Client: My target is a PIN domain-containing protein from Candidatus Thermoplasmatota, with this sequence: MRAVILDTNALMMPYQFGINIERELSRLLGVCRIIVPTAVVEEVEKLSQQDGEVGRAATLGLSIIKKRGFRLMECAHKGDDGVIEAALKVDGAIVTNDKELKQKAKELELSVIYLRGGNRLEMEEELL

The starting binder is a 120-residue nanobody: EVQLVESGGGLVQPGGSLRLSCAASGFTSSDYIDHWVRQAPGKGLEWIGRINSSGKAKYAPSLKSLVTISRDNSKNTLYLQMNSLRAEDTATYYCVRVDLLPDDDFEDHWGQGTTVTVSS

The predicted pose of the binder on its target:
Amino acid sequence: MRAVILDTNALMMPYQFGINIERELSRLLGVCRIIVPTAVVEEVEKLSQQDGEVGRAATLGLSIIKKRGFRLMECAHKGDDGVIEAALKVDGAIVTNDKELKQKAKELELSVIYLRGGNRLEMEEELL
Amino acid sequence: EVQLVESGGGLVQPGGSLRLSCAASGFTSSDYIDHWVRQAPGKGLEWIGRINSSGKAKYAPSLKSLVTISRDNSKNTLYLQMNSLRAEDTATYYCVRVDLLPDDDFEDHWGQGTTVTVSS
Repeated sequence: MRAVILDTNALMMPYQFGINIERELSRLLGVCRIIVPTAVVEEVEKLSQQDGEVGRAATLGLSIIKKRGFRLMECAHKGDDGVIEAALKVDGAIVTNDKELKQKAKELELSVIYLRGGNRLEMEEELL
Repeated sequence: EVQLVESGGGLVQPGGSLRLSCAASGFTSSDYIDHWVRQAPGKGLEWIGRINSSGKAKYAPSLKSLVTISRDNSKNTLYLQMNSLRAEDTATYYCVRVDLLPDDDFEDHWGQGTTVTVSS
């Protein structure tokens, strides 16, 4: 069973692009473990207090975590480093469109799942 | 009750090699990931690498050419082979098992550590 780690951008995707992230992950991997680092939850909570589209996207992301029961993982690091820490711990693939995080993941031979064309998740296996 | 016990630490000369062992007992999960981490005096934890239950290993890029992680399933023992040791490799070395549990849960277990000192 494959594990996946959601970053902040991944939690914004359902609102911003109208995708069902669970359905897309199921299509790519079948049954998988969906994990959200607590630092990412905190960041999305902060964003949800903003007005406009960012706040709405974050609010939907938080609602999905709660309703679908995604597992939370406490990490020592924040931001991108917290996502990397979580992925290393459970040998998980990272769901992100952030170029910097993709590069860090590549350096550690971690797999990346990214949104292509605004409508489909695609997986880039660990490449050097 | 689950237990991880590290051994094989000690004093070693620069340029030398050392193999650390981690004996695992009491674990019932078949879905887990074993890690080696270290902590140099006055420093934070540094991830060395991991090996999953099927034997696939990954390493920190800076250590990839210097270390090898292996496991002997008949002895339920994890190993860390370290080569070309330098003073900066002086640290307490820990093994960590992360059990991947049902319902997307997980649980990590730590050994007490074994100390490696690299000194001439």

How does it sit on the target?

Consultant: The structures and outcomes here all come from computation, not experiment. Numbering runs sequentially along each chain, without an antibody scheme.

The binder's Ile33, His35, Trp47, Val98 and Leu100 gather around the target stretch from Leu88 to Asp91, where a helix ends. Binder Phe106 lies against target Ile35, Met73 and Lys89, and the CDR3 backbone hydrogen-bonds to two target strand residues, Arg33 and Arg71. Salt bridges join binder Asp31 to target Arg33, binder Asp108 to target Lys89, binder Arg50 and Lys58 to target Asp91, and binder Lys64 to target Glu109.

This design is our first template. Each round makes one substitution in the template, and a variant that ranks higher takes its place.

Client: What does D103N, in CDR3, do to complex formation?

Consultant: It is predicted to leave complex formation about the same. Binder Asp103 has a backbone hydrogen bond to target Arg71, whereas asparagine keeps no stable contact. That suggests neither the bond nor the charge contributes much in this design. The template keeps aspartate.

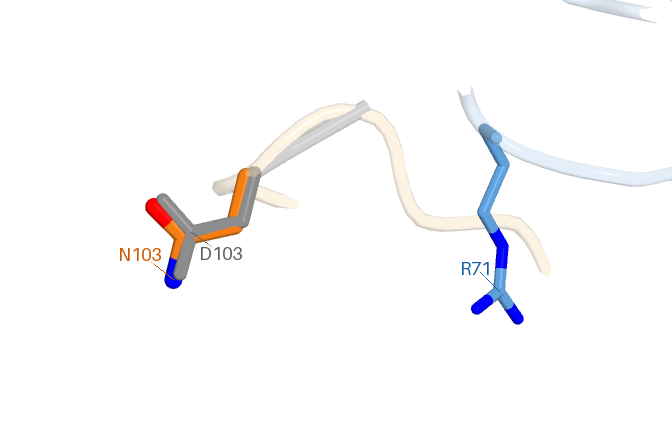
D103N beside target Arg71, with the old side chain in gray, the new one in orange and target residues in blue. These views use one predicted model apiece and draw its polar contacts as dashes; the description keeps to bonds found in a majority of the models.

Client: Does I33M, in CDR1, improve binding, or is it a liability?

Consultant: It's a predicted liability. Binder Ile33 rests against target Val90 and Asp91, and the methionine variant cannot be placed reliably. Both side chains are hydrophobic, so isoleucine's compact, branched shape may be what matters.

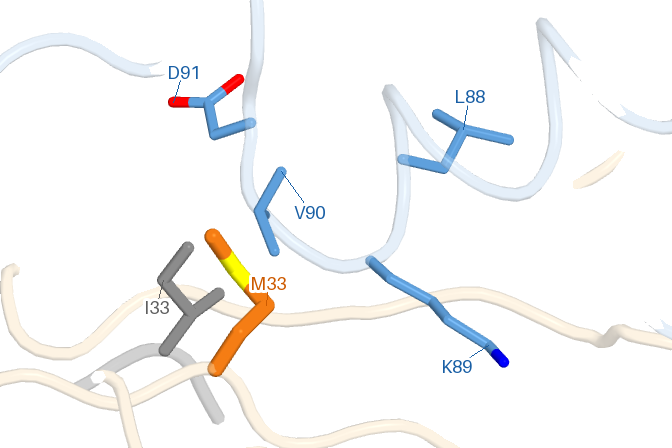
I33M with target Leu88, Lys89, Val90 and Asp91.

Client: Is D31F, also in CDR1, tolerated without loss of affinity?

Consultant: No, predicted affinity falls. Phenylalanine has no charge to replace the salt bridge between binder Asp31 and target Arg33. That is a plausible cause, though the variant's binding position is uncertain.

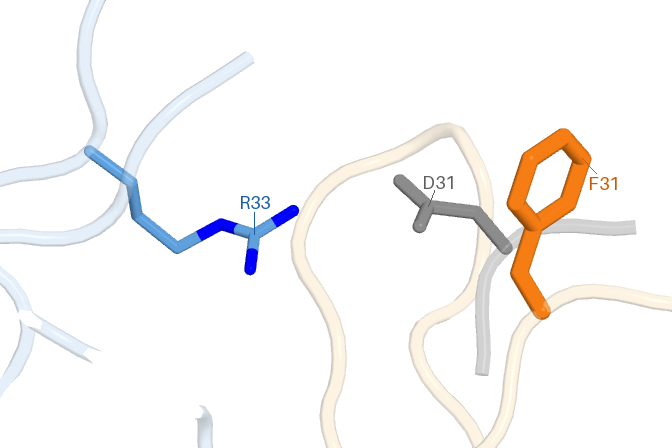
D31F next to target Arg33.

Client: How does D108T, in CDR3, affect complex formation?

Consultant: Complex formation is predicted to be disfavoured. Binder Asp108 pairs with the positive charge of target Lys89, which neutral threonine cannot do. No dependable arrangement emerges for the variant, so the value of that charge is an inference.

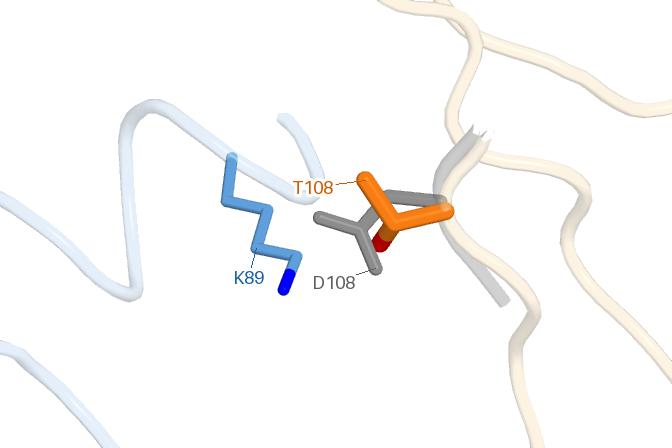
D108T near target Lys89, with the variant laid onto the template's pose.

Client: Does H35I, in CDR1, help or hurt binding?

Consultant: It is expected to hurt. Binder His35 leans on target Lys89 and hydrogen-bonds to its backbone. An isoleucine side chain cannot make that bond, which may be why the variant finds no convincing fit.

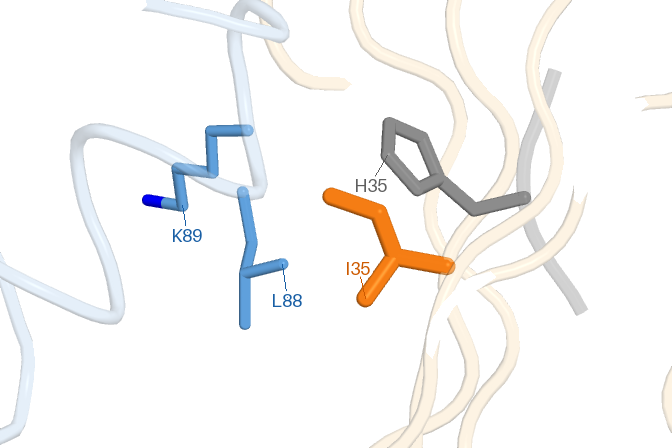
H35I with target Leu88 and Lys89.

Client: Can CDR3 take V98A without losing affinity?

Consultant: No, modelled affinity drops. Binder Val98 also touches target Lys89, and alanine, two methyl groups smaller, probably leaves a gap. The variant's placement is too doubtful to confirm that.

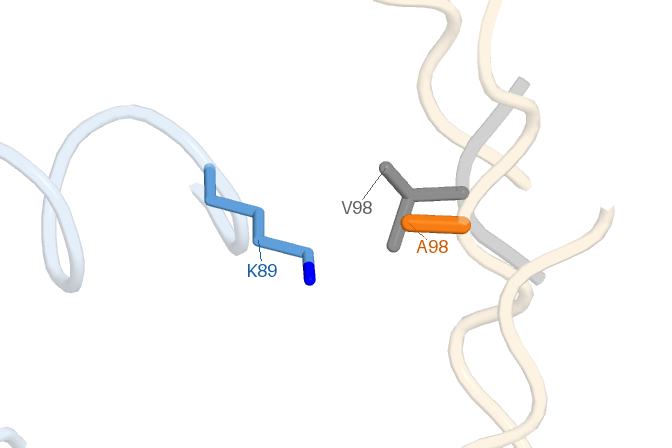
V98A beside target Lys89.

Client: What is the outcome of V98T for the complex?

Consultant: The complex is predicted to be disfavoured. Threonine has nearly valine's shape but swaps a methyl for a hydroxyl, and it too gives no trustworthy pose. Together, the two rounds suggest that the contact with target Lys89 needs both bulk and a nonpolar surface.

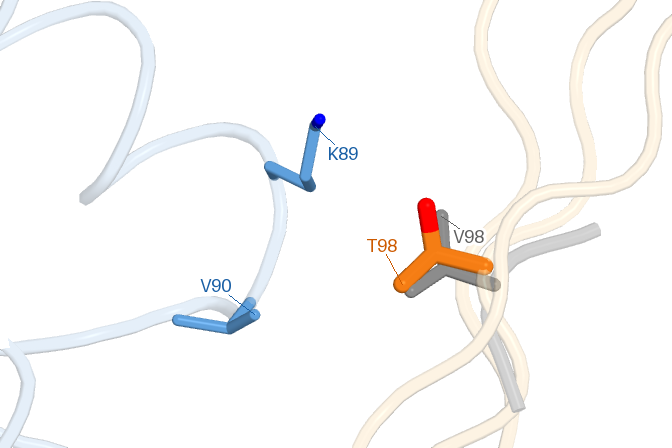
V98T with target Lys89 and Val90.

Client: Back in CDR1, is I33Y an improvement or a liability?

Consultant: A liability, by prediction. Tyrosine puts a large ring where binder Ile33 meets target Val90 and Asp91, and no clear binding position results. Since methionine also loses, the site may have little room for longer side chains.

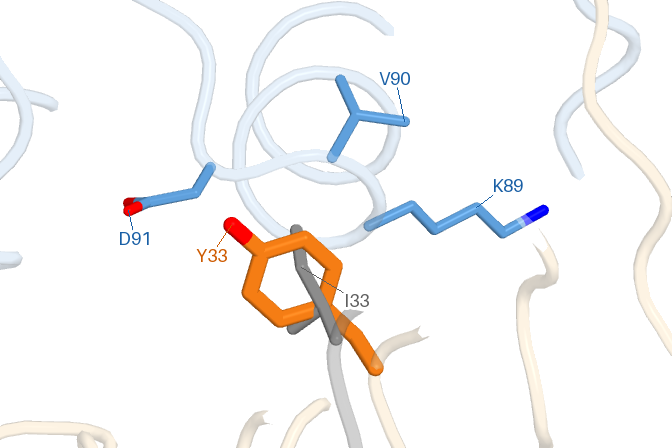
I33Y with target Lys89, Val90 and Asp91.

Client: Is F106Y, in CDR3, tolerated?

Consultant: No, affinity is predicted to be lost. Binder Phe106 sits against target Ile35, Met73 and Lys89, a largely nonpolar patch where an added hydroxyl could be costly to bury. The variant's own contacts are unresolved, and the starting design remains the template.

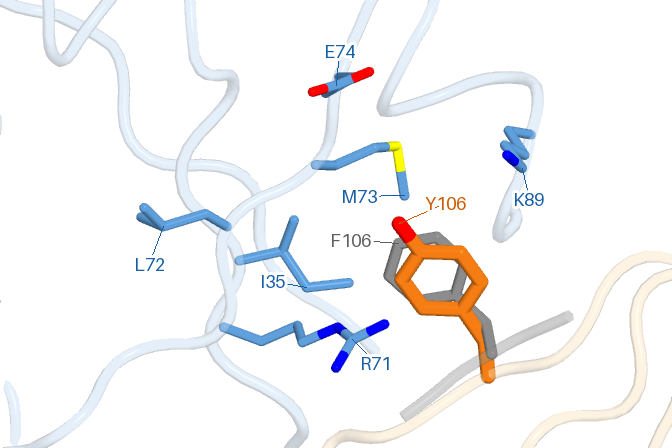
F106Y among target residues including Ile35, Met73 and Lys89.

Client: What does D105G, next door, do to complex formation?

Consultant: Complex formation is predicted to be favoured. Binder Asp105 only grazes target Arg33 and Arg71, while glycine makes a backbone hydrogen bond to that same Arg33. Glycine permits backbone angles that other residues resist, which may let the loop settle against the strand. D105G enters the template.

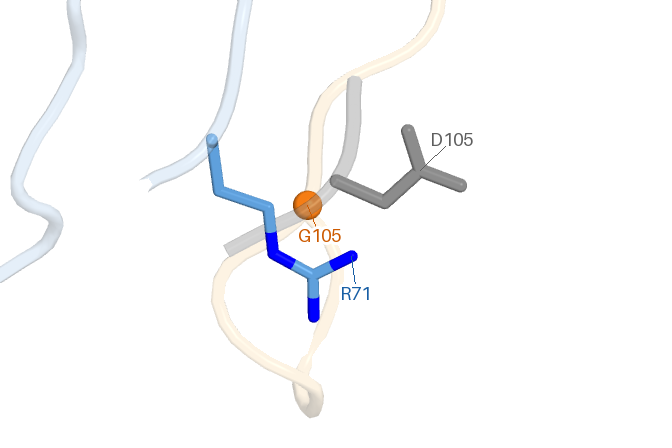
D105G near target Arg71.

Client: On that template, does F106M improve binding or weaken it?

Consultant: It weakens predicted binding greatly. Binder Phe106 now rests on target Ile35 and Met73, and with methionine the nanobody has no reliable placement. Taken with the tyrosine result, this suggests the patch prefers a flat, wholly nonpolar ring.

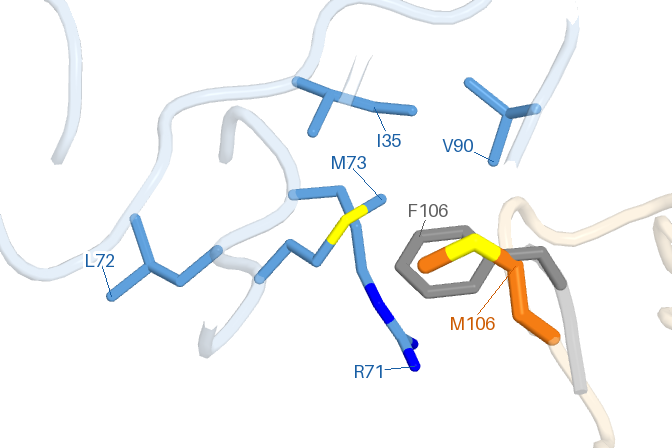
F106M among target residues including Ile35, Met73 and Val90.

Client: Is affinity preserved with G105W?

Consultant: No, computed affinity declines. Binder Gly105 has its backbone bond to target Arg33, whereas the tryptophan variant cannot be positioned with confidence. Glycine outranks both aspartate and tryptophan, so the loop may fit best with no side chain here.

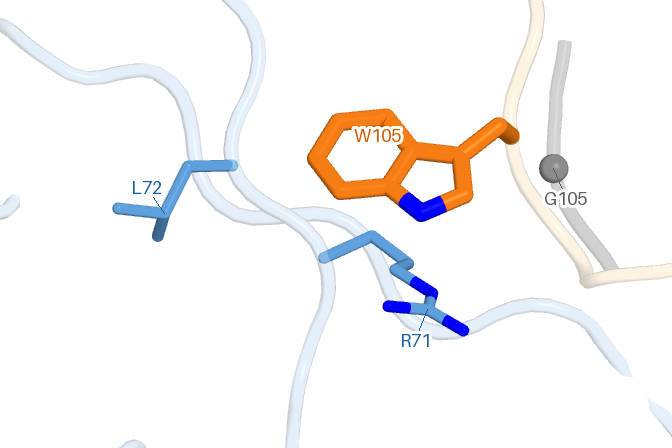
G105W with target Arg71 and Leu72.

Client: How does the complex fare with N52L, in CDR2?

Consultant: Its formation is predicted to be favoured. Binder Asn52 hardly reaches target Asp91, but leucine packs against it. Even a charged residue has carbon atoms to lean on, and binder Arg50 offers that aspartate a charge partner, so the gain may come from closer packing. N52L joins D105G in the template.

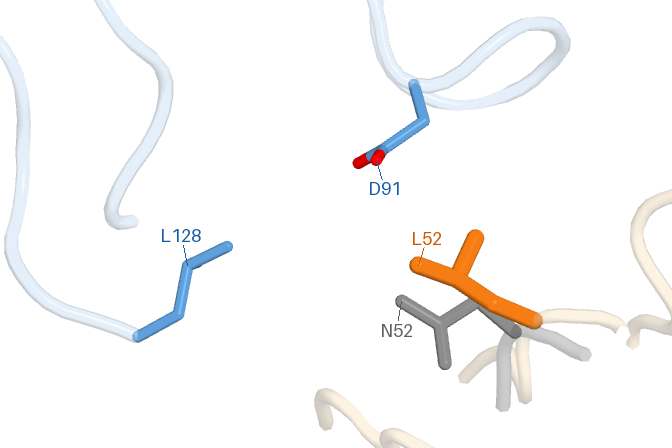
N52L with target Asp91 and Leu128.

Client: Does D108E, in CDR3, improve binding, or is it a liability?

Consultant: It improves predicted binding. Both acids touch target Lys89 and form a salt bridge with it. Elsewhere, binder Leu100 gains contact with target Arg33, while binder Lys64 loses its bridge to target Glu109. Glutamate's extra reach may ease the pairing, but the contacts alone don't explain the gain. D108E is carried forward.

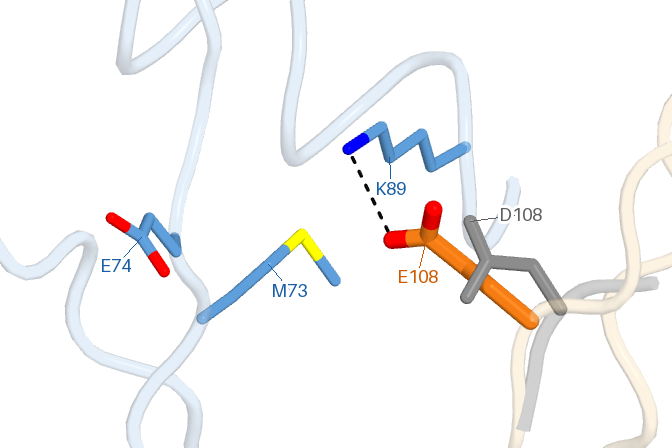
D108E with target Met73, Glu74 and Lys89.

Client: Is L101D, in the same loop, tolerated without loss of affinity?

Consultant: No, the predicted loss is large. Binder Leu101 has a backbone hydrogen bond to target Arg33, which aspartate merely brushes despite its opposite charge. Binder Asp103 and Asp104 also lose their backbone bonds, to target Arg71 and Arg33 respectively. Binder Lys64 regains its bridge to target Glu109, evidently without compensating. Another acid in an already acidic loop may distort it. The template keeps leucine.

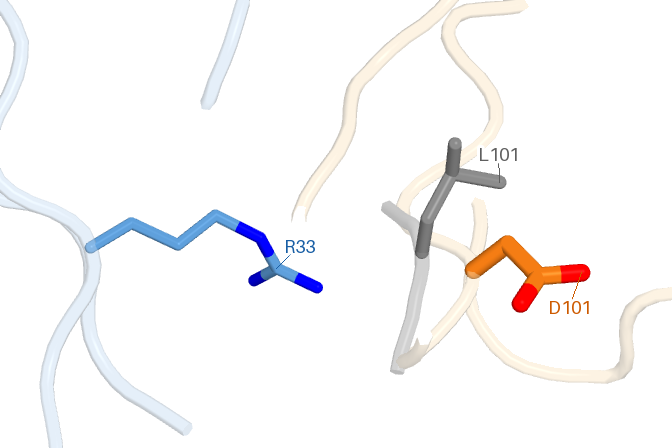
L101D beside target Arg33.

Client: What does the neighbouring L100Y do to complex formation?

Consultant: It is predicted to disfavour it strongly. Like leucine, tyrosine contacts target Arg33 and Val90, and it adds a hydrogen bond to that valine's backbone. The bridge from binder Lys64 to target Glu109 returns too. But binder Leu101 loses its backbone bond to target Arg33, and binder Asp104 no longer packs against target Met1 or Arg33. The larger ring seems to gain a local bond at the expense of the surrounding loop, so leucine stays.

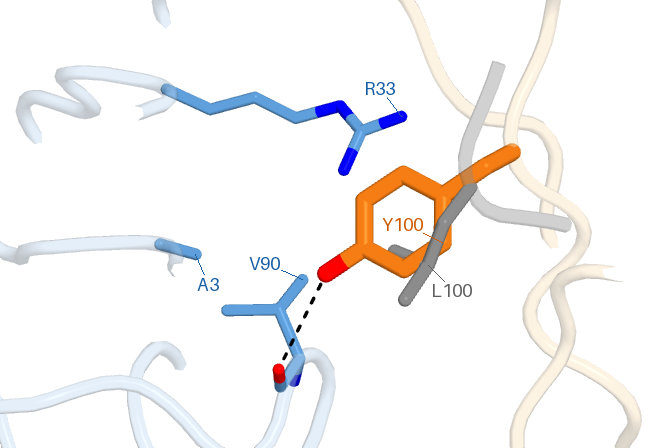
L100Y with target Ala3, Arg33 and Val90.

Client: Which design ranks best overall?

Consultant: The template carrying N52L, D105G and D108E. It ranks far above the start, and its predicted interface is moderately confident. Its sequence is: EVQLVESGGGLVQPGGSLRLSCAASGFTSSDYIDHWVRQAPGKGLEWIGRILSSGKAKYAPSLKSLVTISRDNSKNTLYLQMNSLRAEDTATYYCVRVDLLPDDGFEEHWGQGTTVTVSS

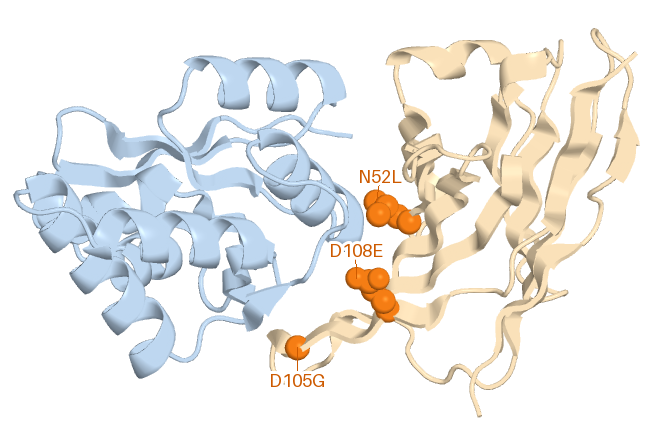
The whole final complex, with the target in pale blue, the binder in pale orange and the side chains that differ from the start as orange spheres.

Client: What does this target want from a binder?

Consultant: The predictions favour a close fit around target Lys89, Val90 and Asp91. On the binder, that means branched, nonpolar Ile33, Leu52, Val98 and Leu100, with His35 supplying a hydrogen bond. They favour acids facing the target's positive residues, with binder Asp31 at target Arg33 and binder Glu108 at target Lys89, and the plain ring of binder Phe106 over target Ile35 and Met73. They also favour a CDR3 backbone that can bond to target Arg33, helped by binder Leu101 and Gly105. Binder position 103 appears more forgiving, at least of asparagine in the starting design.

In the binder, they argue against removing the acids at 31 and 108, lengthening the side chain at 33, shrinking the one at 98, adding a hydroxyl at 98 or 106, or giving up the rings at 35 and 106. Bulky aromatics at 100 or 105 and an acid at 101 are also disfavoured. A new contact seems to be worth little if it costs CDR3 its backbone bonds to the target.